The target is the addiction module antidote protein from Burkholderiales.

Target sequence: MKHTDWLNNKLKDDNFAAQYLTQAAQDLEPAVFIAALRHVVDARGGLAKVADVGNLSKASLYKAIPHSGQGNPTARTMFAALRASGLNLTFSAATQ

Starting nanobody, numbered sequentially along its chain: QVQLVETGGGLVQPGGSLRLSCAASGFTFSIVIFGWARQVPGKGLEWVSYIALNTLTEYQDSVKGRFTISRDNAKSTVYLQMNSLKPEDTAVYYCATDVAGPLTDELIESWGQGTQVTVSS

Predicted starting complex, target first:
């Protein structure tokens, strides 16, 4: 699969990965964020690392954060994926 | 069923401009990366530009500053605006993406038929 090689390489960069997820989170469609989270996970240790960090099964992770974006991860799953990827959440006011 | 259809190619003089369009259909979400690639006579296939989401883009060095990739989610269309065209830009241009299949978590590569761009005096 050659098209995603570019994205996987860019997502190894911390700033690019953070920008990618931040932009995906702004979309009204939740599937955009869930698919983006899966791509970050794939580039930064894969589902195996999320399973280890979160004490979760890989089977549950395939369902929770699929490439299709058609999952509904728990908050615990989402935080495990972010921790495994070396990323933090931050918040800002939606004043503009 | 995933379909990608390129349009907008043609014959143009050096220094001219063209806008390529890639109309996408058959997949549910605009979450994938899109890329433009070109088949240059005698040089093979090379990637030209990528776009992830709406603003995360990359360009081959030889086209930076001249080409702009963009997308319109409402029209399910990806564009390549090509300015200051050179004879070296002559190629068949393809759009491509990877989409998750309906039954698996595997990403499946999809390509359009291509559109010819010819830059000559």
């Amino acid at each position: 699969m050659k098209h995603t090689d570019w994205l996987n390489n860019k997502l190894k960069d911390d700033n690019f990965a953070a920008q990618y997820l931040t932009q995906a989170a702004q979309d009204l469609e939740p599937a955009v964020f869930i698919a983006a989270l899966r791509h970050v996970v794939d580039a930064r240790g894969g589902l195996a690392k999320v399973a280890d960090v979160g004490n979760l099964s890989k089977a549950s992770l395939y369902k929770a954060i699929p490439h299709s974006g058609q999952g509904n991860p728990t908050a615990r799953t989402m935080f495990a994926a972010l921790r495994a990827s070396g990323l933090n959440l931050t918040f800002s006011a939606a004043t503009q | 069923q995933v379909q990608l259809v390129e349009t907008g190619g043609g014959l143009v003089q050096p220094g001219g401009s063209l806008r390529l369009s890639c109309a996408a259909s058959g997949f549910t979400f605009s979450i994938v990366i899109f890329g433009w690639a070109r088949q240059v006579p005698g040089k093979g296939l090379e990637w030209v530009s990528y776009i992830a989401l709406n603003t995360l883009t990359e360009y081959q060095d030889s086209v930076k500053g001249r080409f702009t990739i963009s997308r319109d989610n409402a029209k399910s269309t990806v564009y390549l605006q090509m300015n200051s065209l050179k004879p070296e830009d002559t190629a068949v241009y393809y759009c491509a993406t990877d989409v998750a299949g309906p039954l698996t978590d595997e990403l499946i590569e999809s390509w359009g038929q291509g559109t010819q761009v010819t830059v000559s005096s």

All structures and outcomes here are computed predictions of the interface, and none has been checked by experiment.

Q: In the binder, CDR1 Thr28 has no stable contact, while CDR2 Asn54 makes a backbone hydrogen bond to target Gln23. What does p.Thr28Asn + p.Asn54Lys do?

A: The pair is predicted to stabilize the complex and becomes the baseline, the design on which further mutations are made. Asn28 hydrogen-bonds to target Glu29, and Lys54 keeps the backbone bond. The added polar contact is the likeliest reason, though this round does not separate the two mutations.

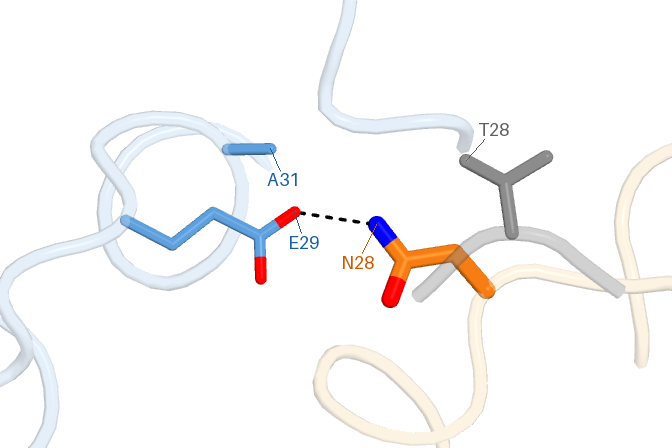
The site of p.Thr28Asn, with the old side chain gray, the new one orange, and target Glu29 and Ala31 blue. Here and below, any dashes link polar atoms that lie close in one sampled model; the discussion ignores those that don't recur across predictions.

Q: Binder Tyr50 in CDR2 rests against target Met1, His3 and Trp6, and binder Leu107 in CDR3 against target His67. How does p.Tyr50Arg + p.Leu107Met fare?

A: It is computed to be unfavorable, so the baseline stands. Both new residues keep their partners, and Arg50 even adds a hydrogen bond to target His3, while binder Glu58 loses its salt bridge to target Lys10. The contacts give no clear explanation, but placing a charge against largely nonpolar neighbors may be costly.

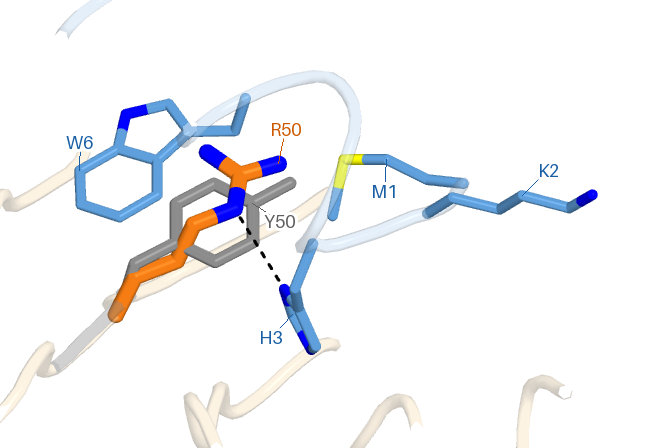
The mutation p.Tyr50Arg beside target Met1, Lys2, His3 and Trp6.

Q: In CDR3, binder Ala96 touches target His3. Binder Asp105 forms a salt bridge with target Arg38, lies against Tyr62 and His67, and hydrogen-bonds with that histidine. What follows from p.Ala96Thr + p.Asp105Ile?

A: This pair is predicted to destabilize the complex greatly and is dropped. Thr96 gains a hydrogen bond to target His3, and nearby contacts rearrange. Ile105 retains target Tyr62 and a backbone bond to His67, but the salt bridge is gone. Leaving the arginine without its acidic partner probably contributes.

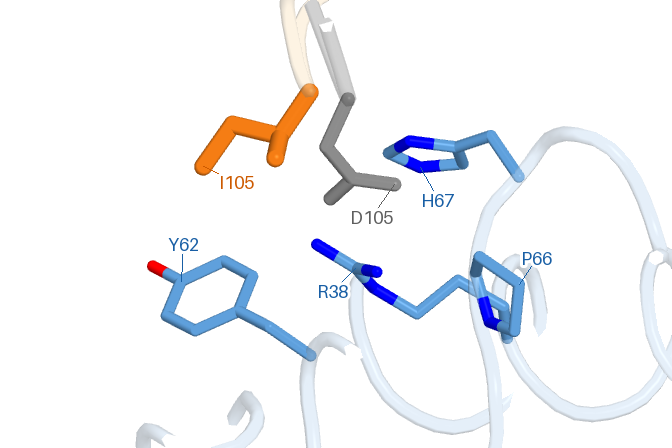
The mutation p.Asp105Ile with target Arg38, Tyr62, Pro66 and His67.

Q: Binder Leu53 in CDR2 sits on target helix residues Tyr20, Gln23 and Ala24. Binder Glu58 touches and hydrogen-bonds to target Trp6 and pairs with Lys10. What about p.Leu53Tyr + p.Glu58Lys?

A: The result is computed to be strongly unfavorable, and neither mutation is kept. Tyr53 additionally reaches target Val32, but Lys58 merely touches Trp6, and binder Lys54 and Thr55 lose their backbone bonds to target Gln23. The larger ring may displace the loop, and the reversed charge may repel target Lys10.

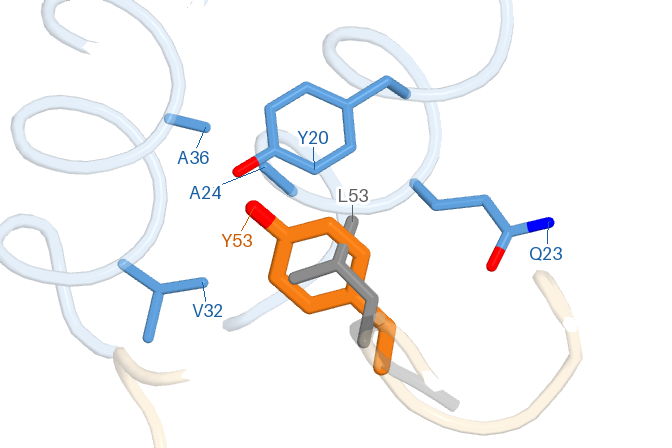
The mutation p.Leu53Tyr among target Tyr20, Gln23, Ala24, Val32 and Ala36.

Q: Binder Ile31 in CDR1 nestles among target Ala31, Val32, Ala35 and Ser68, while binder Asp105 engages target Arg38, Tyr62 and His67. What happens with p.Ile31Glu + p.Asp105Tyr?

A: The combination is predicted to destabilize the complex severely and is discarded. No reliable binding arrangement emerges, so new contacts cannot be read. Burying a charge in a nonpolar patch and removing a salt bridge are both plausible costs.

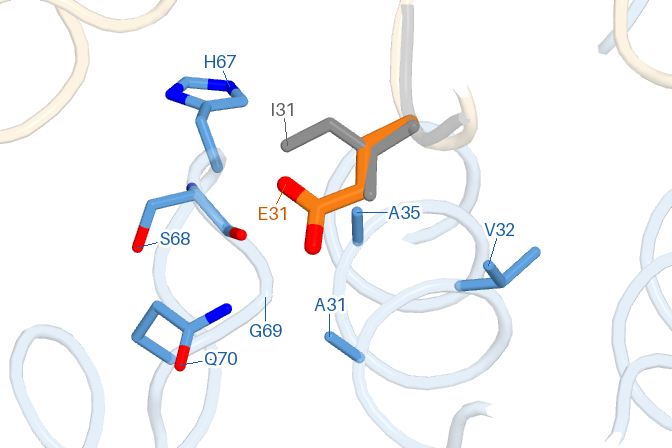
The site of p.Ile31Glu, with target residues including Ala31, Val32, Ala35 and Ser68.

Q: Binder Leu53 contacts target Tyr20, Gln23 and Ala24, and binder Thr55 bonds to that glutamine through both backbone and side chain. How does p.Leu53Ile + p.Thr55Val compare with the baseline?

A: It is computed to be unfavorable and is left behind. Ile53 keeps the same neighbors, but Val55 only grazes target Gln23, and binder Lys54 loses its backbone bond there. Valine resembles threonine in shape but lacks the hydroxyl, which suggests that lost hydrogen bonding is part of the cost.

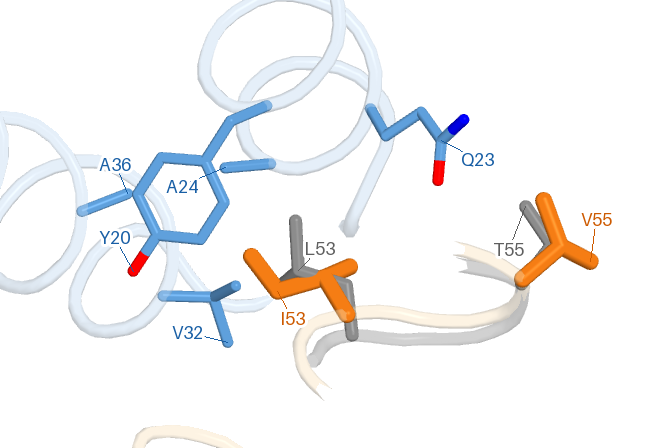
The mutations p.Leu53Ile + p.Thr55Val with target Tyr20, Gln23, Ala24, Val32 and Ala36.

Q: Binder Asp105 still holds target Arg38, Tyr62 and His67. What does p.Asp105Tyr do alone?

A: It is predicted to destabilize the complex, so aspartate stays. Tyr105 contacts only target Tyr62, and ring packing apparently cannot replace the salt bridge and hydrogen bonds. The penalty is smaller than when p.Ile31Glu accompanies it, implying that glutamate at binder position 31 does harm of its own.

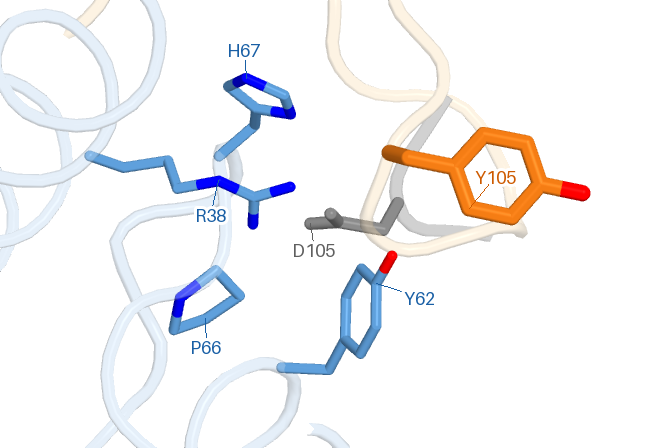
The mutation p.Asp105Tyr near target Arg38, Tyr62, Pro66 and His67.

Q: Binder Tyr50 lies against target Met1, His3 and Trp6, and binder Asp105 against target Arg38, Tyr62 and His67. What comes of p.Tyr50Trp + p.Asp105His?

A: This round is computed to be unfavorable, leaving the baseline in place. Trp50 keeps the same partners, whereas His105 makes only glancing contact with target Arg38 and His67. Binder Thr104 picks up target Tyr62 and a backbone bond to His67, but that probably does not make up for the missing negative charge.

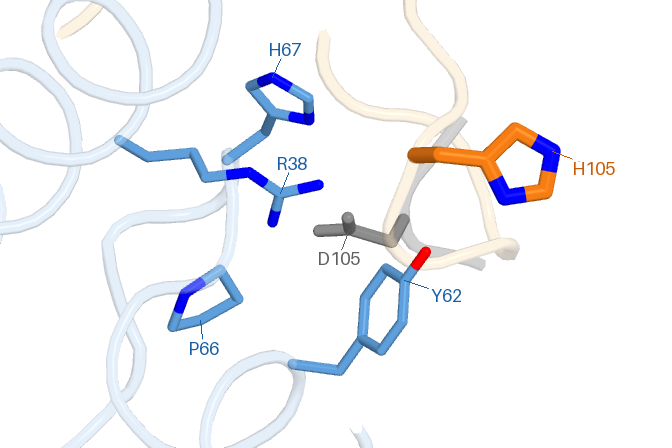
The mutation p.Asp105His alongside target Arg38, Tyr62, Pro66 and His67.

Q: Binder Lys54 makes a backbone bond to target Gln23, and binder Glu58 engages target Trp6 and Lys10. What is the effect of p.Lys54Ser + p.Glu58Asp?

A: Predicted stability is about unchanged, and the baseline is retained. Ser54 has no lasting contact. Asp58 still touches and hydrogen-bonds to target Trp6 but no longer pairs with Lys10, suggesting that this salt bridge is dispensable.

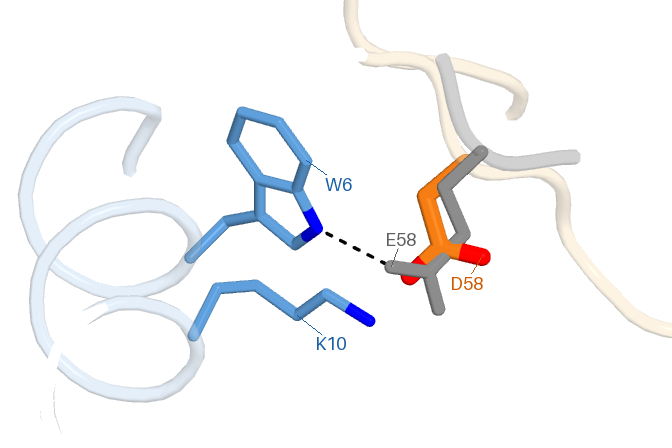
The mutation p.Glu58Asp with target Trp6 and Lys10.

Q: Binder Lys54 meets the target only through its backbone bond to Gln23. What if p.Lys54Asn restores the starting residue?

A: The reversal is computed to be roughly neutral, and lysine stays. Asn54 makes no consistent contact, so this position seems to matter little. That points to Asn28 as the source of the first round's gain.

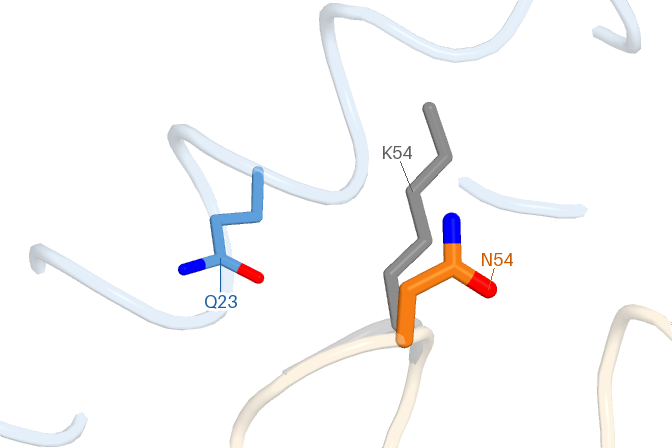
The mutation p.Lys54Asn and target Gln23.

Q: Binder Ser30 in CDR1 just brushes target Glu29 and Val32, while binder Asp98 in CDR3 touches and hydrogen-bonds to target Thr4. How does p.Ser30Lys + p.Asp98Ser turn out?

A: The pair is predicted to stabilize the complex, and both mutations enter the baseline. Lys30 forms salt bridges with target Asp27 and Glu29 and leans on Val32. Ser98 switches to target His3, bonding through both backbone and side chain. A long, positive side chain plausibly suits the acidic loop, and a small hydroxyl the histidine, but the credit cannot be divided.

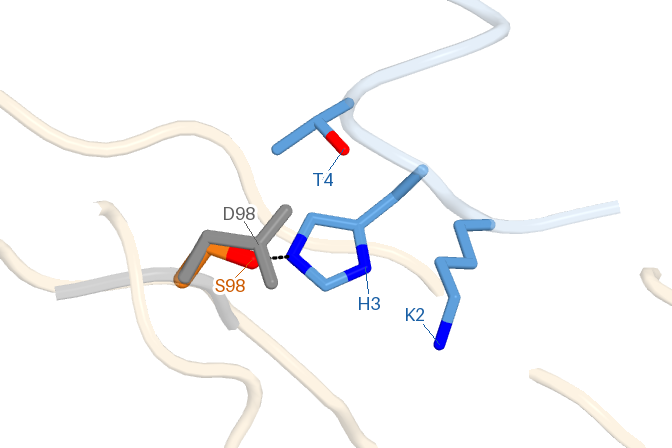
The mutation p.Asp98Ser beside target Lys2, His3 and Thr4.

Q: Binder Thr97 and Ser98 now both hydrogen-bond to target His3, the threonine through its backbone. What does p.Thr97Ser + p.Ser98Gly bring?

A: It is computed to be unfavorable and is not carried forward. Ser97 has no persistent contact, and Gly98 only skims target Thr4. Other contacts also lapse, including that of binder Ile33 with target Trp6. Trimming these side chains may make the loop more flexible while weakening its hold on the histidine.

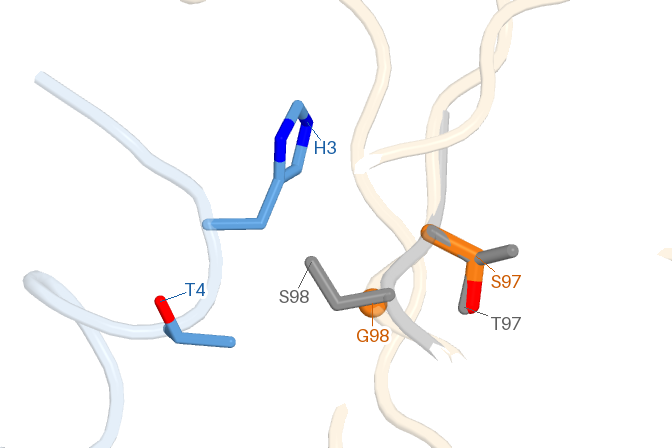
The mutations p.Thr97Ser + p.Ser98Gly with target His3 and Thr4.

Q: Binder Ile33 in CDR1 sits against target His3, Trp6 and Leu7. What does p.Ile33Phe do?

A: This single mutation is computed to be favorable and joins the baseline. Phe33 keeps those partners, adds target Thr4 and makes a backbone bond to His3. Binder Ala96 and Glu109 also gain hydrogen bonds to that histidine, although some packing elsewhere is lost. The broad aromatic ring probably fills the space along this helix more fully than isoleucine does.

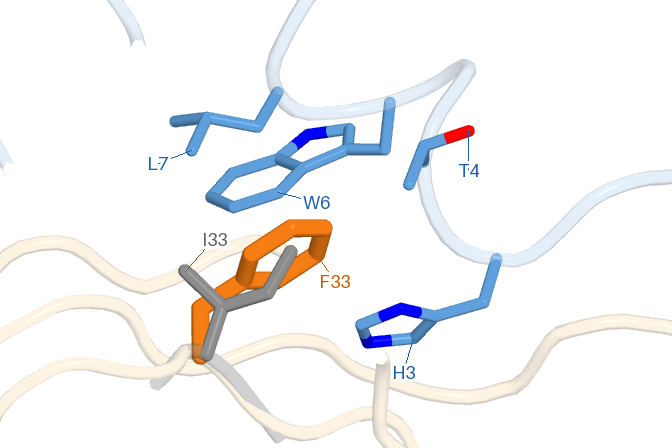
The mutation p.Ile33Phe among target His3, Thr4, Trp6 and Leu7.

Q: In this baseline, binder Thr55 hydrogen-bonds to target Gln23, and binder Thr97 hardly reaches target His3. What follows from p.Thr55Leu + p.Thr97Ala?

A: Together they are predicted to destabilize the complex, so both threonines stay. Leu55 touches target Gln23 without bonding to it, Ala97 remains marginal, and binder Lys30 loses packing against target Asp27. As with valine earlier, the missing hydroxyl at position 55 is a likely cause, though neither round isolates it.

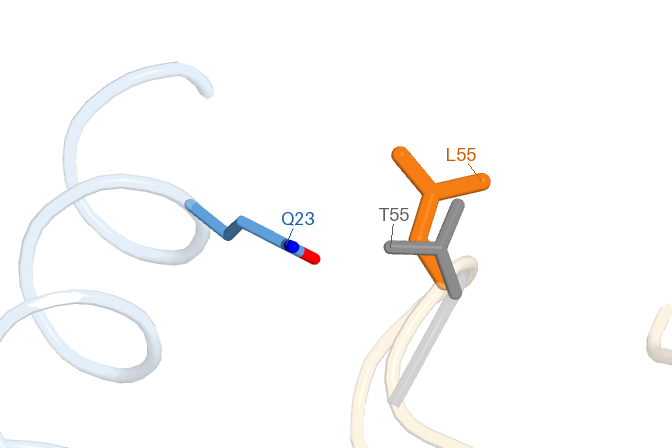
The mutation p.Thr55Leu next to target Gln23.

Q: Binder Leu56 in CDR2 rests on target Phe16, Tyr20 and Gln23. How does p.Leu56Gly fare?

A: The mutation is computed to be unfavorable and is set aside. Gly56 makes only faint contact with target Trp6 and Phe16. Removing the side chain presumably sacrifices hydrophobic packing on the target's aromatic rings.

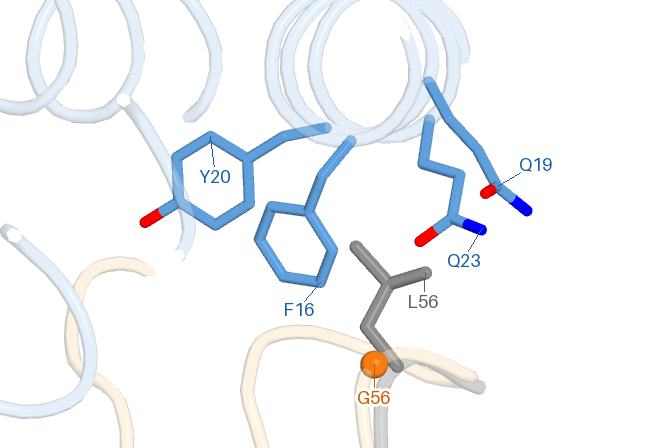
The mutation p.Leu56Gly with target Phe16, Gln19, Tyr20 and Gln23.

Q: Binder Ile31 covers target Ala31, Val32, Ala35 and Ser68, and binder Leu56 covers target Phe16, Tyr20 and Gln23. What about p.Ile31Asp + p.Leu56Phe?

A: The pair is predicted to destabilize the complex sharply, and the baseline holds. The binder cannot be placed with confidence, so contacts offer no explanation. The parallel with p.Ile31Glu suggests that the nonpolar patch disfavors an acid, although crowding by Phe56 cannot be excluded.

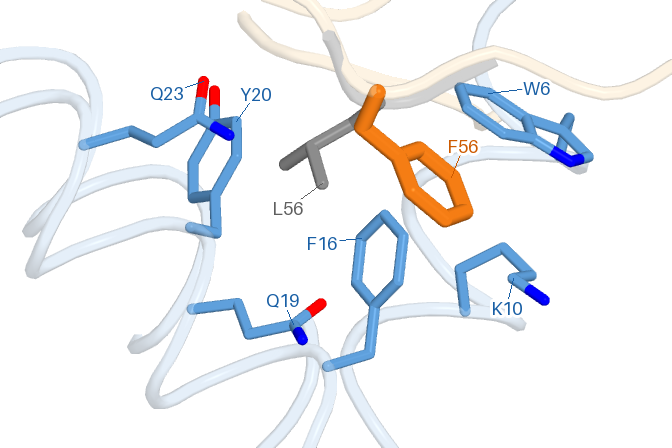
The mutation p.Leu56Phe, overlaid on the earlier design's pose, with target Trp6, Lys10, Phe16, Gln19, Tyr20 and Gln23.

Q: With binder Leu56 still against target Phe16, Tyr20 and Gln23, what does p.Leu56Met do?

A: Computed stability is about the same, so leucine remains. Met56 preserves those contacts and also reaches target Gln19. A flexible hydrophobic side chain of similar size appears to do the same job.

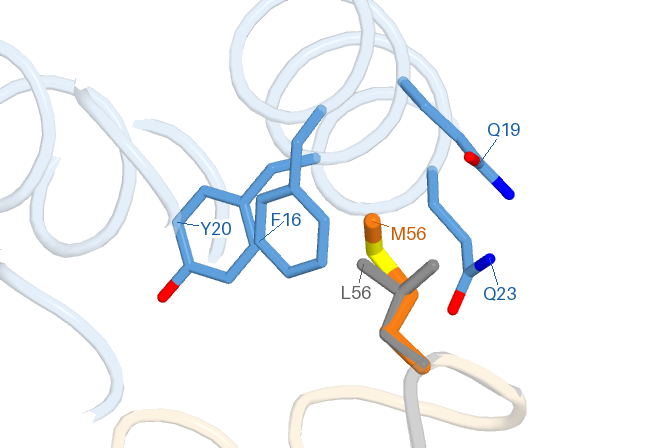
The mutation p.Leu56Met beside target Phe16, Gln19, Tyr20 and Gln23.

Q: Binder Tyr50 now touches only target Trp6. What is the effect of p.Tyr50Asn?

A: It is predicted to be essentially neutral and is not adopted. Asn50 still lies against the tryptophan, so an aromatic ring seems unnecessary here, at least in this baseline.

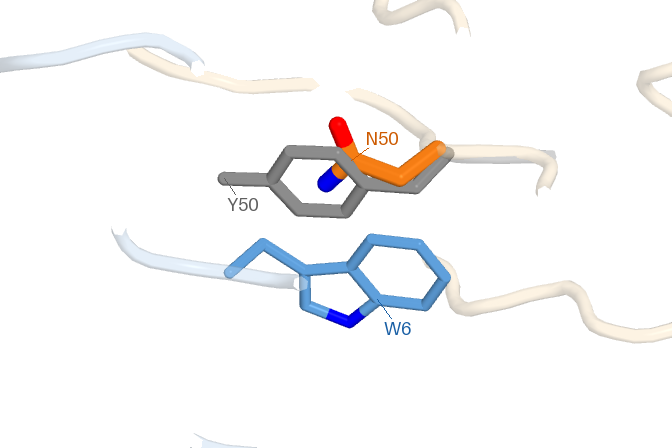
The mutation p.Tyr50Asn with target Trp6.

The best design overall carries p.Thr28Asn + p.Ser30Lys + p.Ile33Phe + p.Asn54Lys + p.Asp98Ser. It is computed to be far more favorable than the start, and its interface is predicted with confidence.

Final sequence: QVQLVETGGGLVQPGGSLRLSCAASGFNFKIVFFGWARQVPGKGLEWVSYIALKTLTEYQDSVKGRFTISRDNAKSTVYLQMNSLKPEDTAVYYCATSVAGPLTDELIESWGQGTQVTVSS

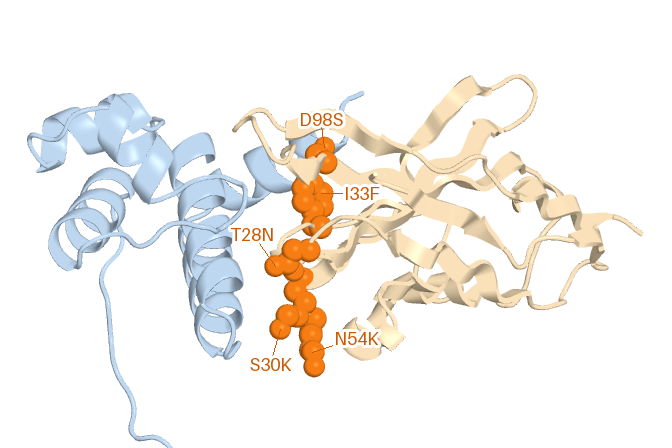
The whole final complex, with the target pale blue, the binder pale orange, and side chains that differ from the start as orange spheres.

The predictions favor a binder that closely surrounds the target helix bearing His3, Thr4, Trp6 and Leu7. Phenylalanine at binder position 33 is the clearest single gain. Serine at 98 supplies hydrogen bonds to target His3, and either acidic residue at 58 can bond to target Trp6.

They also favor matched charges and polar partners. Binder Asn28 and Lys30 face the target's acidic loop at Asp27 and Glu29, although the benefit of Lys30 is seen only together with Ser98. Binder Asp105 pairs with target Arg38 and bonds to His67, and the hydroxyl of binder Thr55 meets target Gln23. The nonpolar patches are best served by aliphatic side chains: isoleucine at binder position 31 against target Ala31, Val32 and Ala35, leucine at 53 against target Tyr20 and Ala24, and leucine or methionine at 56 against target Phe16 and Tyr20.

Binder position 54 appears tolerant, and position 50 accepts asparagine. The predictions argue most clearly against an acid at 31, loss of the aspartate at 105 and glycine at 56. On the weaker evidence of paired mutations, they also discourage removing the hydroxyl at 55 or 98, reversing the charge at 58, and placing bulkier residues at 50 or 53.